# A nanobody against the helical face of RPB4

The nanobody in this study covers a helical surface and the adjoining loops of RPB4, a subunit of DNA-directed RNA polymerase II. Leucine and methionine side chains lie exposed there among arginines, glutamates and other polar residues. All structures and changes in binding described here are predictions, not measurements.

Target sequence: MIFLVEFENSETLLNSEVHMLLEHRKQQNESAEEEQELSEVFMKTLNYTSRFSRFKNRETIASVRSLLLQKKFHRFELACLANLCPETADEGKALIPSLEGRFEEEELQQILDAIQTKRSFQ

Starting nanobody: DVQLVESGGGVVQPGGSLRLSCVASGYDVSFYLMGWYRQAPGKEREKVAHIFFTGRIYYADSAKGRFTISRDESKNTVYLQMNSLRPEDTAAYYCRAVDYFTGEEYWGQGTLVTVSS

A model of the two together, with the target as the first chain:
């Protein structure tokens, strides 16, 4: 359960970021003198985000966010691109229809290729 | 338990700079909402800046362009670089950490910044 976010400056979390927070909380619980049983919802969310996490570490996530923030994506488009990591511009536009007509196809493809490059080096 | 210790305060002339440090123990600063607040004599405590888990940063209007918040995971430390200091920046500065899951707040003891000619 993640509930203390300042609403004026709230930020959409990626599956990978949620996974990192949940994993950290789980590790804290395991290290505590009085380990508490984690809820079924917590564990299901941890497992889901683990399966669909596209990034392994904070540094790679930050690099991808920086890349995408330099472009004119809406916040939800940034989250979708980072969560789904489509390989081609056509796939990206099919998954995120709001991209249609807003970017040159070659530009979008270069952005997607850059994301894949960052993923390969993590 | 979480403990926060601020340092770096002092007396400086207008236009000067100071770097505040907040060293944390008992947890990793990169997994908490970390921030700086200040309280001038006779005034309410006010937010100066914070940094989210994601690295996104917020600055109060009074701090924009002059102050920079950052964190160093290797030292488990959050910084506030204060440039172009003014007499109205005189206050006790406090580090704050918020647990995303419980909403619990942790505060340091504060460090005094005095800007005077």
């Amino acid at each position: 359960m993640i509930f203390l976010v300042e609403f004026e400056n709230s930020e959409t979390l990626l599956n990978s970021e949620v996974h990192m927070l949940l994993e950290h909380r789980k590790q804290q619980n395991e290290s505590a003198e009085e380990e508490q049983e984690l809820s079924e919802v917590f564990m299901k969310t941890l497992n889901y985000t683990s399966r669909f996490s596209r990034f392994k570490n904070r540094e790679t996530i930050a690099s991808v966010r920086s890349l995408l923030l330099q472009k004119k994506f809406h916040r939800f488009e940034l989250a979708c691109l980072a969560n789904l990591c489509p390989e081609t511009a056509d796939e990206g536009k099919a998954l995120i229809p709001s991209l249609e007509g807003r970017f040159e196809e070659e530009e979008l493809q270069q952005i997607l290729d850059a994301i894949q490059t960052k993923r390969s080096f993590q | 338990d979480v403990q926060l210790v601020e340092s770096g305060g002092g007396v400086v002339q207008p236009g000067g700079s100071l770097r505040l440090s907040c060293v944390a123990s008992g947890y990793d600063v990169s997994f908490y909402l970390m921030g700086w607040y200040r309280q001038a004599p006779g005034k309410e405590r006010e937010k100066v800046a914070h940094i989210f888990f994601t690295g996104r940063i917020y600055y109060a209007d009074s701090a924009k362009g002059r102050f920079t918040i950052s964190r160093d995971e290797s030292k488990n430390t959050v910084y506030l670089q204060m440039n172009s200091l003014r007499p109205e920046d005189t206050a006790a500065y406090y580090c704050r950490a918020v647990d995303y899951f419980t909403g619990e707040e942790y505060w340091g003891q504060g460090t005094l910044v005095t800007v005077s000619s």

Residues are numbered sequentially along each chain, without an antibody numbering scheme. Each design is made from the running best, initially the starting nanobody, and compared with it.

## The CDR loops across the target surface

Design 1 is p.Asp28Ile + p.Phe31Trp + p.Arg56Gln + p.Tyr100Lys. Binder Asp28 grazes target His24 and Phe31 rests against it, while Arg56 lies on target Glu11 and Tyr100 on target Ile2 and Leu21. Predicted affinity is lower. The complex cannot be modelled reliably, so a cost from placing lysine on a nonpolar surface is only one possibility.

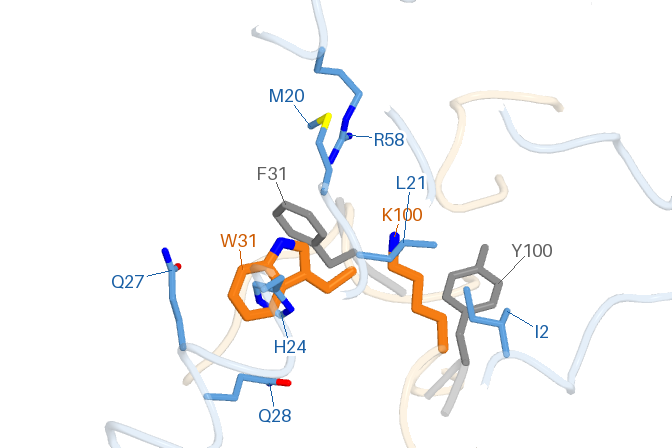
Mutations p.Tyr100Lys + p.Phe31Trp laid onto the earlier pose, with old side chains gray, new ones orange and target residues, including Leu21 and His24, blue. Only one of the repeated predictions is pictured each time, with dashes for its possible hydrogen bonds; the discussion ignores those that don't recur across predictions.

Design 2, p.Phe53Asn, replaces a CDR2 ring nestled among target Glu17, Met20, Leu21 and Arg58. The result is lower predicted affinity, with no dependable binding geometry. A small polar amide probably cannot cover the nonpolar surface these side chains present.

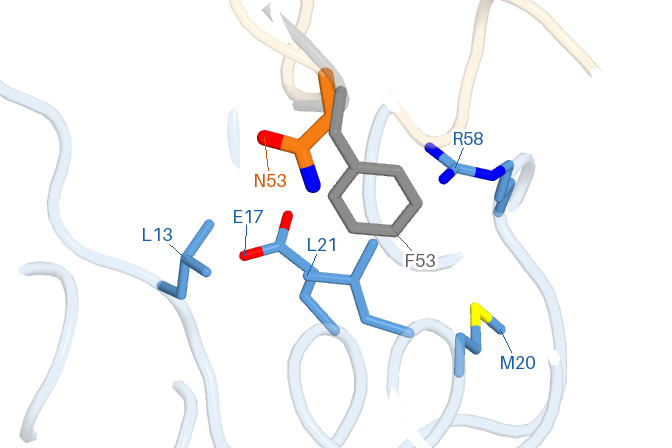
Mutation p.Phe53Asn beside target Glu17, Met20, Leu21 and Arg58.

Design 3 combines p.Asp28Tyr + p.Phe31Tyr + p.Phe53Leu + p.Tyr58His. It alters the CDR1 residues at target His24, the same CDR2 ring, and a tyrosine lying against target Asn9. Predicted affinity is much lower, and the new contacts are uncertain. Leucine may fill the ring's space poorly, although any of the mutations could contribute.

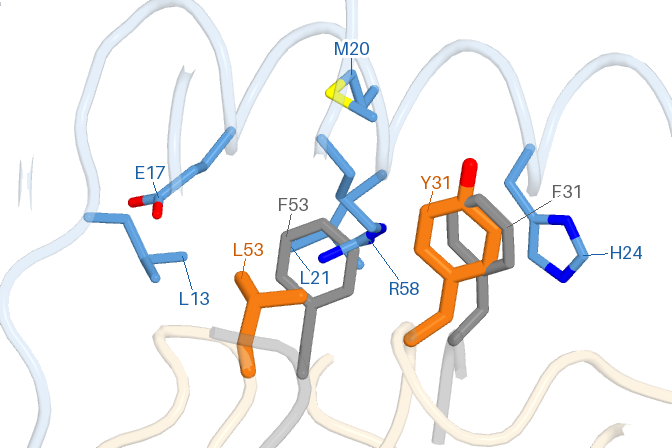
Mutations p.Phe53Leu + p.Phe31Tyr near target Met20, Leu21 and His24.

Design 4 is p.Ser30Gly + p.Tyr32Lys + p.His50Arg + p.Phe53Thr. The binder's Ser30 backbone hydrogen-bonds to target Arg58 and its Tyr32 to target Gln28; His50 just reaches target Glu6, and Phe53 sits as before. Predicted affinity is lower. No clear arrangement emerges, but losing the ring is a plausible cause, given design 2.

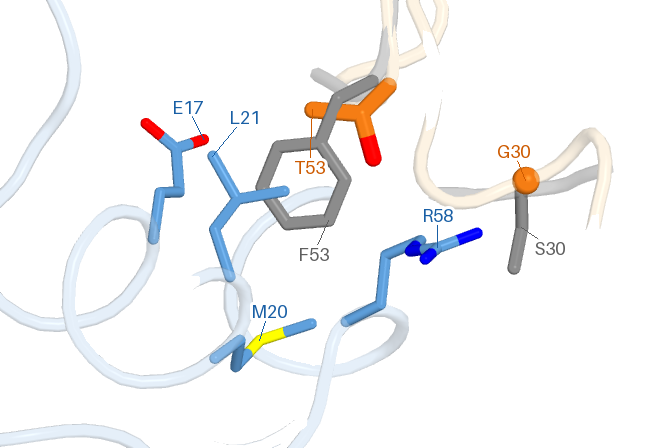
Mutations p.Phe53Thr + p.Ser30Gly with target Glu17, Met20, Leu21 and Arg58.

Design 5 carries p.Phe52Trp + p.Thr54Tyr + p.Phe101Trp + p.Gly103Asn. In CDR2, Phe52 meets target Asn9 and Thr54 hydrogen-bonds to target Glu11. In CDR3, Phe101 covers target Met1, Ile2, Leu21, Leu22 and Arg25, and Gly103 skims target Leu4. This set gives lower predicted affinity and an uncertain placement. Every replacement is larger, so crowding may be responsible.

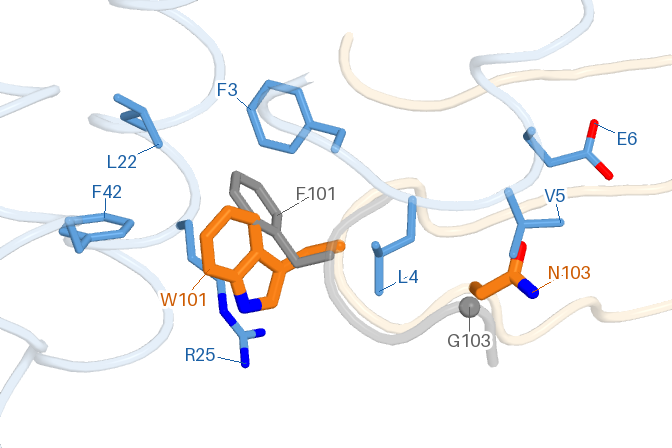
Mutations p.Phe101Trp + p.Gly103Asn near target Leu4, Leu22 and Arg25.

Design 6 is p.Ser30Gly + p.Phe31Tyr + p.Phe52Thr + p.Arg56Glu. The original residues contact target Arg58, His24, Asn9 and Glu11, respectively, and binder Arg56 also lies near the like charge of target Arg75. Predicted affinity is much higher, and all four mutations pass into the running best.

Binder Glu56 forms salt bridges with target Arg65 and Arg75, though it now shares a charge with nearby target Glu11. Binder Tyr31 reaches target Leu21 as well as His24, Gly30 keeps the backbone hydrogen bond, and Thr52 makes little contact. Elsewhere, binder Asp28 gains a hydrogen bond to target His24, while binder Tyr32 loses its bond to target Gln28. Turning repulsion into attraction at position 56 probably helps, but this design cannot apportion the credit.

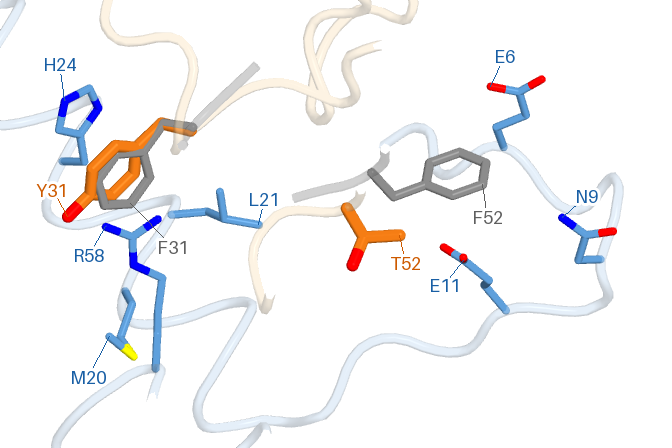
Mutations p.Phe31Tyr + p.Phe52Thr with target Asn9, Glu11, Leu21 and His24.

## The patch around target Leu21

Design 7 applies p.Phe53Asn to the new running best, where Phe53 keeps its packing and hydrogen-bonds through its backbone to target Arg58. Predicted affinity is much lower. The nanobody cannot be placed with confidence, and the mutations of design 6 apparently do not make the ring dispensable.

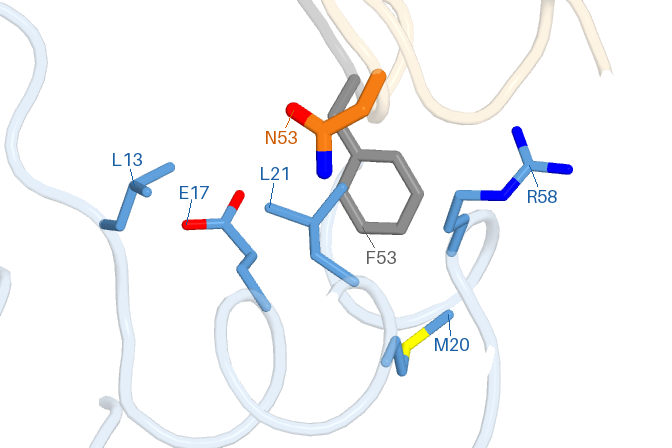
Mutation p.Phe53Asn among target Leu13, Glu17, Met20, Leu21 and Arg58.

Design 8 is p.Tyr31Lys + p.Leu33Met + p.Tyr100Gln + p.Phe101Ile. The aromatic residues being replaced all touch target Leu21, whereas binder Leu33 only brushes target Glu6. Much lower predicted affinity follows. The contacts are unresolved, but stripping several rings from one hydrophobic patch is a likely cost.

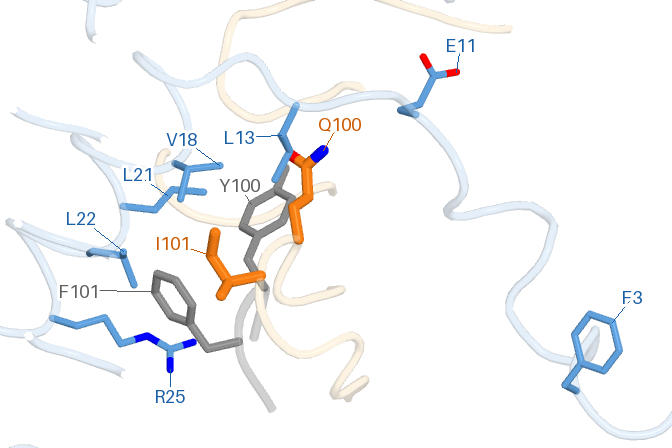
Mutations p.Phe101Ile + p.Tyr100Gln near target Leu21, Leu22 and Arg25.

Design 9 combines p.Tyr31Asp + p.Asp99Gly + p.Phe101Arg + p.Gly103Asn. Binder Tyr31 and Phe101 rest on target Leu21, Asp99 pairs with target Arg25, and Gly103 borders target Leu4. Predicted affinity is far lower, without a trustworthy model of the complex. Removing an acidic partner of target Arg25 while adding an arginine nearby could be unfavorable, as could the lost rings.

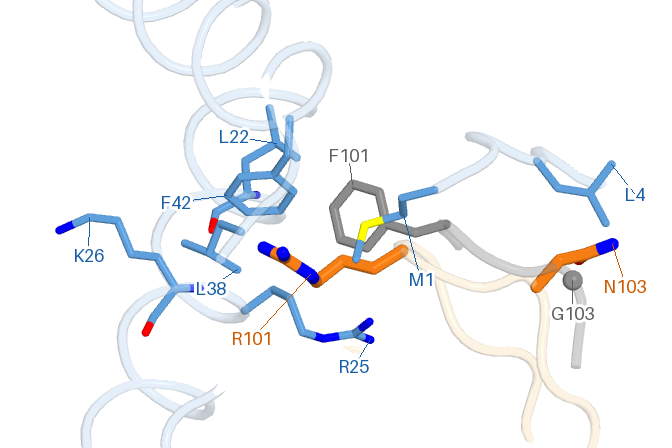
Mutations p.Phe101Arg + p.Gly103Asn laid onto the earlier pose, near target Leu4, Leu22 and Arg25.

Design 10, p.Tyr100His, changes only the CDR3 tyrosine lying on target Leu21. Predicted affinity is much lower. Histidine still touches that leucine, so the local contact does not explain the drop. Binder Asp28 loses target His24 and binder Thr54 loses target Ile61, suggesting that the smaller, more polar ring shifts how the nanobody sits.

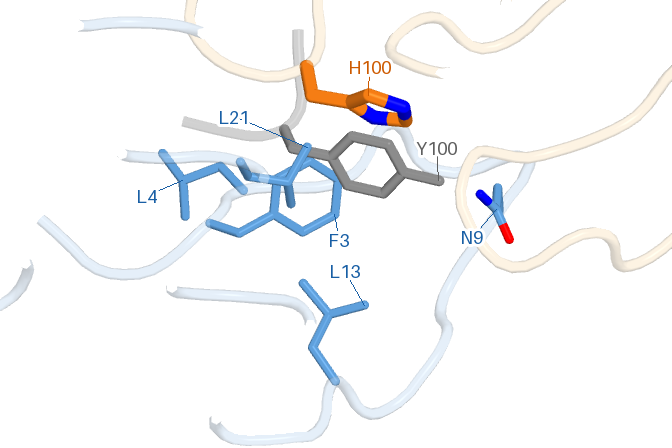
Mutation p.Tyr100His beside target Leu13 and Leu21.

Design 11, p.Phe53Lys, exchanges the ring between target Glu17, Met20, Leu21 and Arg58 for a flexible, charged chain. Predicted affinity is far lower, and the binding geometry is unclear. Although lysine might pair with the glutamate, it probably packs less well and may repel the arginine.

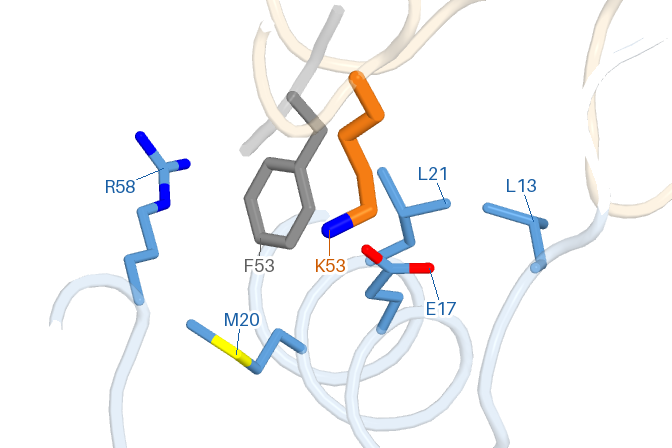
Mutation p.Phe53Lys with target Glu17, Met20, Leu21 and Arg58.

## Along the target's N-terminal segment

Design 12 is p.His50Tyr, at a CDR2 residue in marginal contact with target Asn9 and Glu11. Predicted affinity is essentially unchanged, and the mutation is not kept. The tyrosine lies against target Asn9 and hydrogen-bonds to it, while binder Phe101 loses target Phe3. The gain and loss may cancel, and an exposed hydrogen bond often adds little because it replaces one to water.

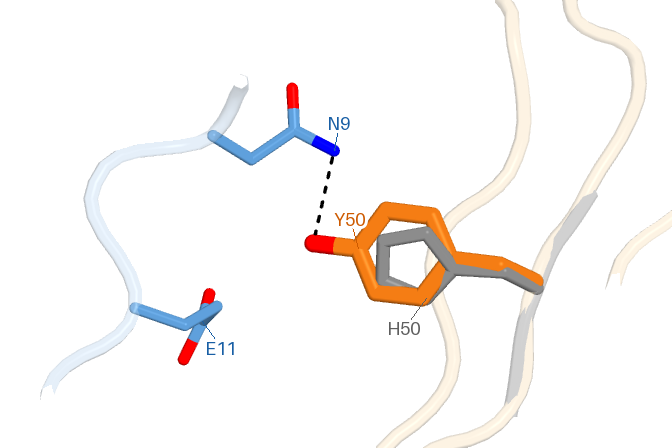
Mutation p.His50Tyr next to target Asn9 and Glu11.

Design 13 is p.Phe101Leu. The phenylalanine contacts target Met1, Phe3, Leu21, Leu22 and Arg25, and its backbone hydrogen-bonds to that of target Leu4. Predicted affinity is higher, and Leu101 joins the running best. It keeps the helical contacts at target Leu21, Leu22 and Arg25 but gives up the N-terminal ones, while binder Thr54 gains target Ala62. Leucine may fit the helix more comfortably, though the contacts alone do not establish why.

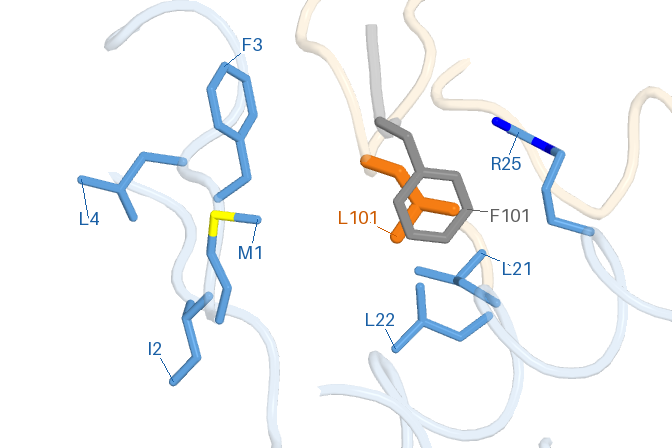
Mutation p.Phe101Leu near target Phe3, Leu21, Leu22 and Arg25.

## The polar and charged rim

Design 14 is p.Glu56Thr. In the running best, binder Glu56 forms a salt bridge with target Arg75 and lies near target Glu11. Predicted affinity is lower with threonine, which only grazes target Arg65 and Leu69. Losing the salt bridge seems to outweigh any relief from the neighboring negative charge.

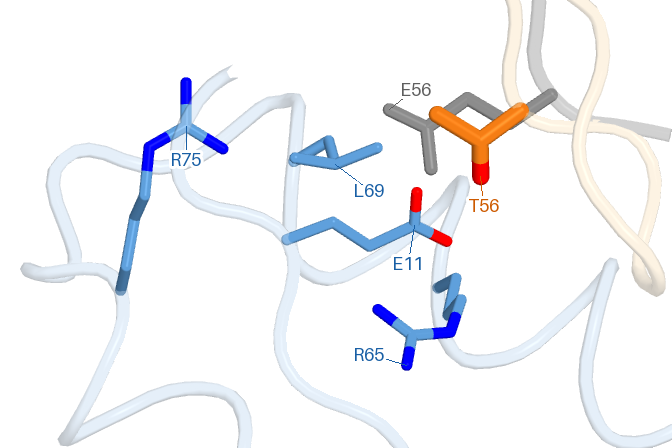
Mutation p.Glu56Thr with target Glu11, Arg65, Leu69 and Arg75.

Design 15, p.Tyr27Asp, replaces a CDR1 residue that scarcely reaches target Gln28. Predicted affinity is much lower. The aspartate hydrogen-bonds to target His24 and Gln28, and binder Glu56 regains target Arg65, but binder Asp28 loses target His24 and binder Tyr31 loses target Leu21. The original tyrosine may support the shape of CDR1, a role that new hydrogen bonds would not replace.

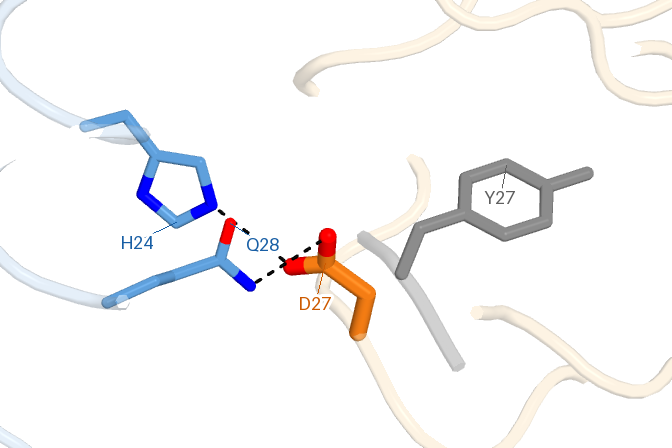
Mutation p.Tyr27Asp beside target His24 and Gln28.

Design 16 carries p.Tyr31Asn + p.Glu56Met + p.Arg96Leu + p.Tyr100Trp. Binder Tyr31 contacts target Leu21, His24 and Arg58, and binder Tyr100 contacts target Leu13 and Leu21. Binder Glu56 and Arg96 pair with target Arg75 and Glu8, respectively. Predicted affinity is far lower, with no reliable structure to inspect. Neutral replacements cannot form those salt bridges, and the tyrosine substitutions may also disturb packing.

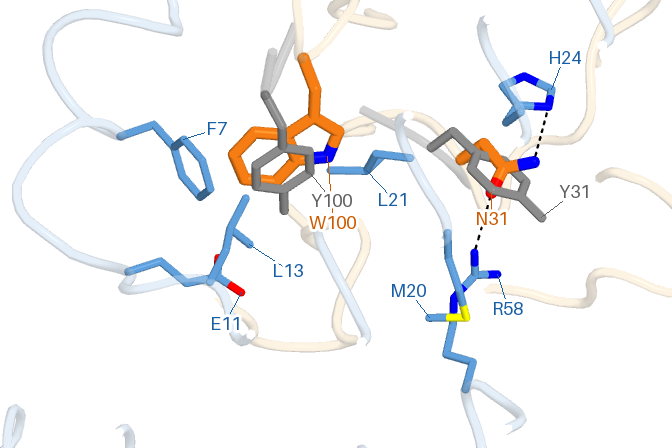
Mutations p.Tyr100Trp + p.Tyr31Asn near target Leu13, Leu21 and His24.

Design 17, p.Glu105Asp, shortens a CDR3 side chain that has no persistent partner on the target. Predicted affinity stays about the same, and the running best keeps glutamate. Aspartate finds no steady partner either, which probably explains the tolerance.

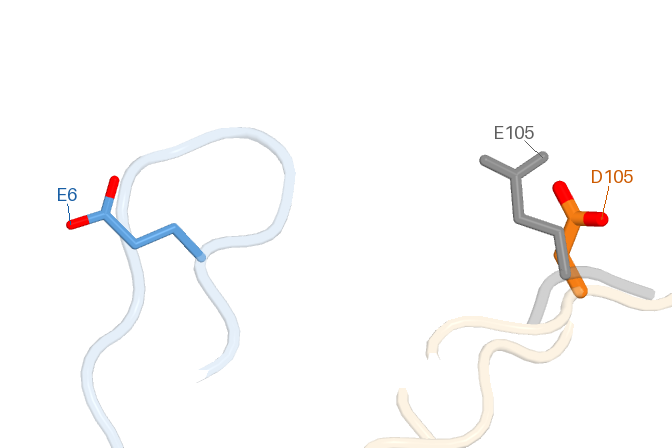
Mutation p.Glu105Asp shown with target Glu6.

Design 18, p.Glu56Asp, shortens the acid paired with target Arg75. Predicted affinity is lower. Aspartate remains near target Glu11 but makes no salt bridge, and binder Tyr37 loses a hydrogen bond to target Glu8. Charge alone appears insufficient here without the reach of glutamate.

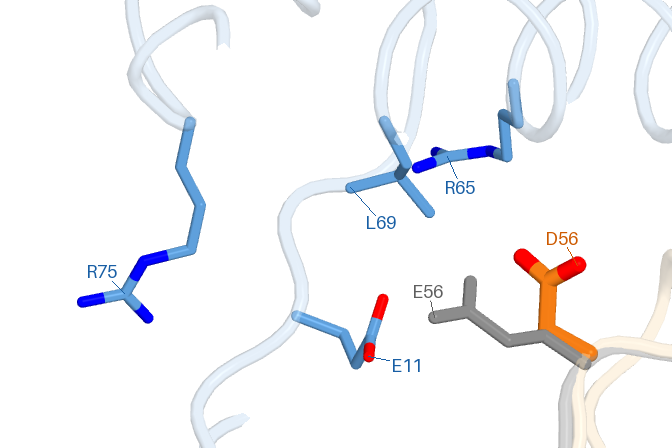
Mutation p.Glu56Asp with target Glu11, Arg65, Leu69 and Arg75.

## The interface as a whole

The overall best is design 13, which carries p.Ser30Gly + p.Phe31Tyr + p.Phe52Thr + p.Arg56Glu + p.Phe101Leu. Its predicted affinity is much higher than that of the starting nanobody, and its interface is modelled with moderate confidence.

Final nanobody: DVQLVESGGGVVQPGGSLRLSCVASGYDVGYYLMGWYRQAPGKEREKVAHITFTGEIYYADSAKGRFTISRDESKNTVYLQMNSLRPEDTAAYYCRAVDYLTGEEYWGQGTLVTVSS

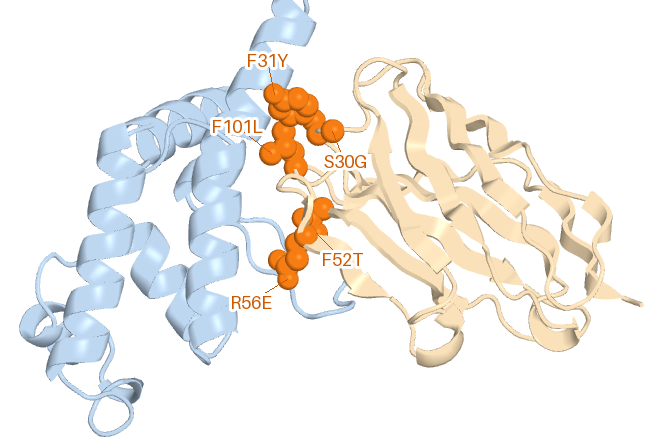
The final complex, with the target pale blue, the binder pale orange and side chains that differ from the start as orange spheres.

The predictions favor a binder that surrounds target Leu21 with phenylalanine at position 53, tyrosine at 100 and leucine at 101. Binder Tyr31 joins this cluster, although its contribution, like those of Gly30 and Thr52, is never isolated. At the rim they favor glutamate at binder position 56, long enough to reach target Arg75. Modelled salt bridges also link binder Glu73 to target Arg58, binder Asp99 to target Arg25, and binder Lys47 and Arg96 to target Glu8.

The predictions disfavor small polar or positively charged replacements for binder Phe53, histidine at 100, and a shorter side chain at 56. They also favor keeping binder Tyr27, which hardly meets the target but may hold its CDR1 neighbors against target Leu21 and His24.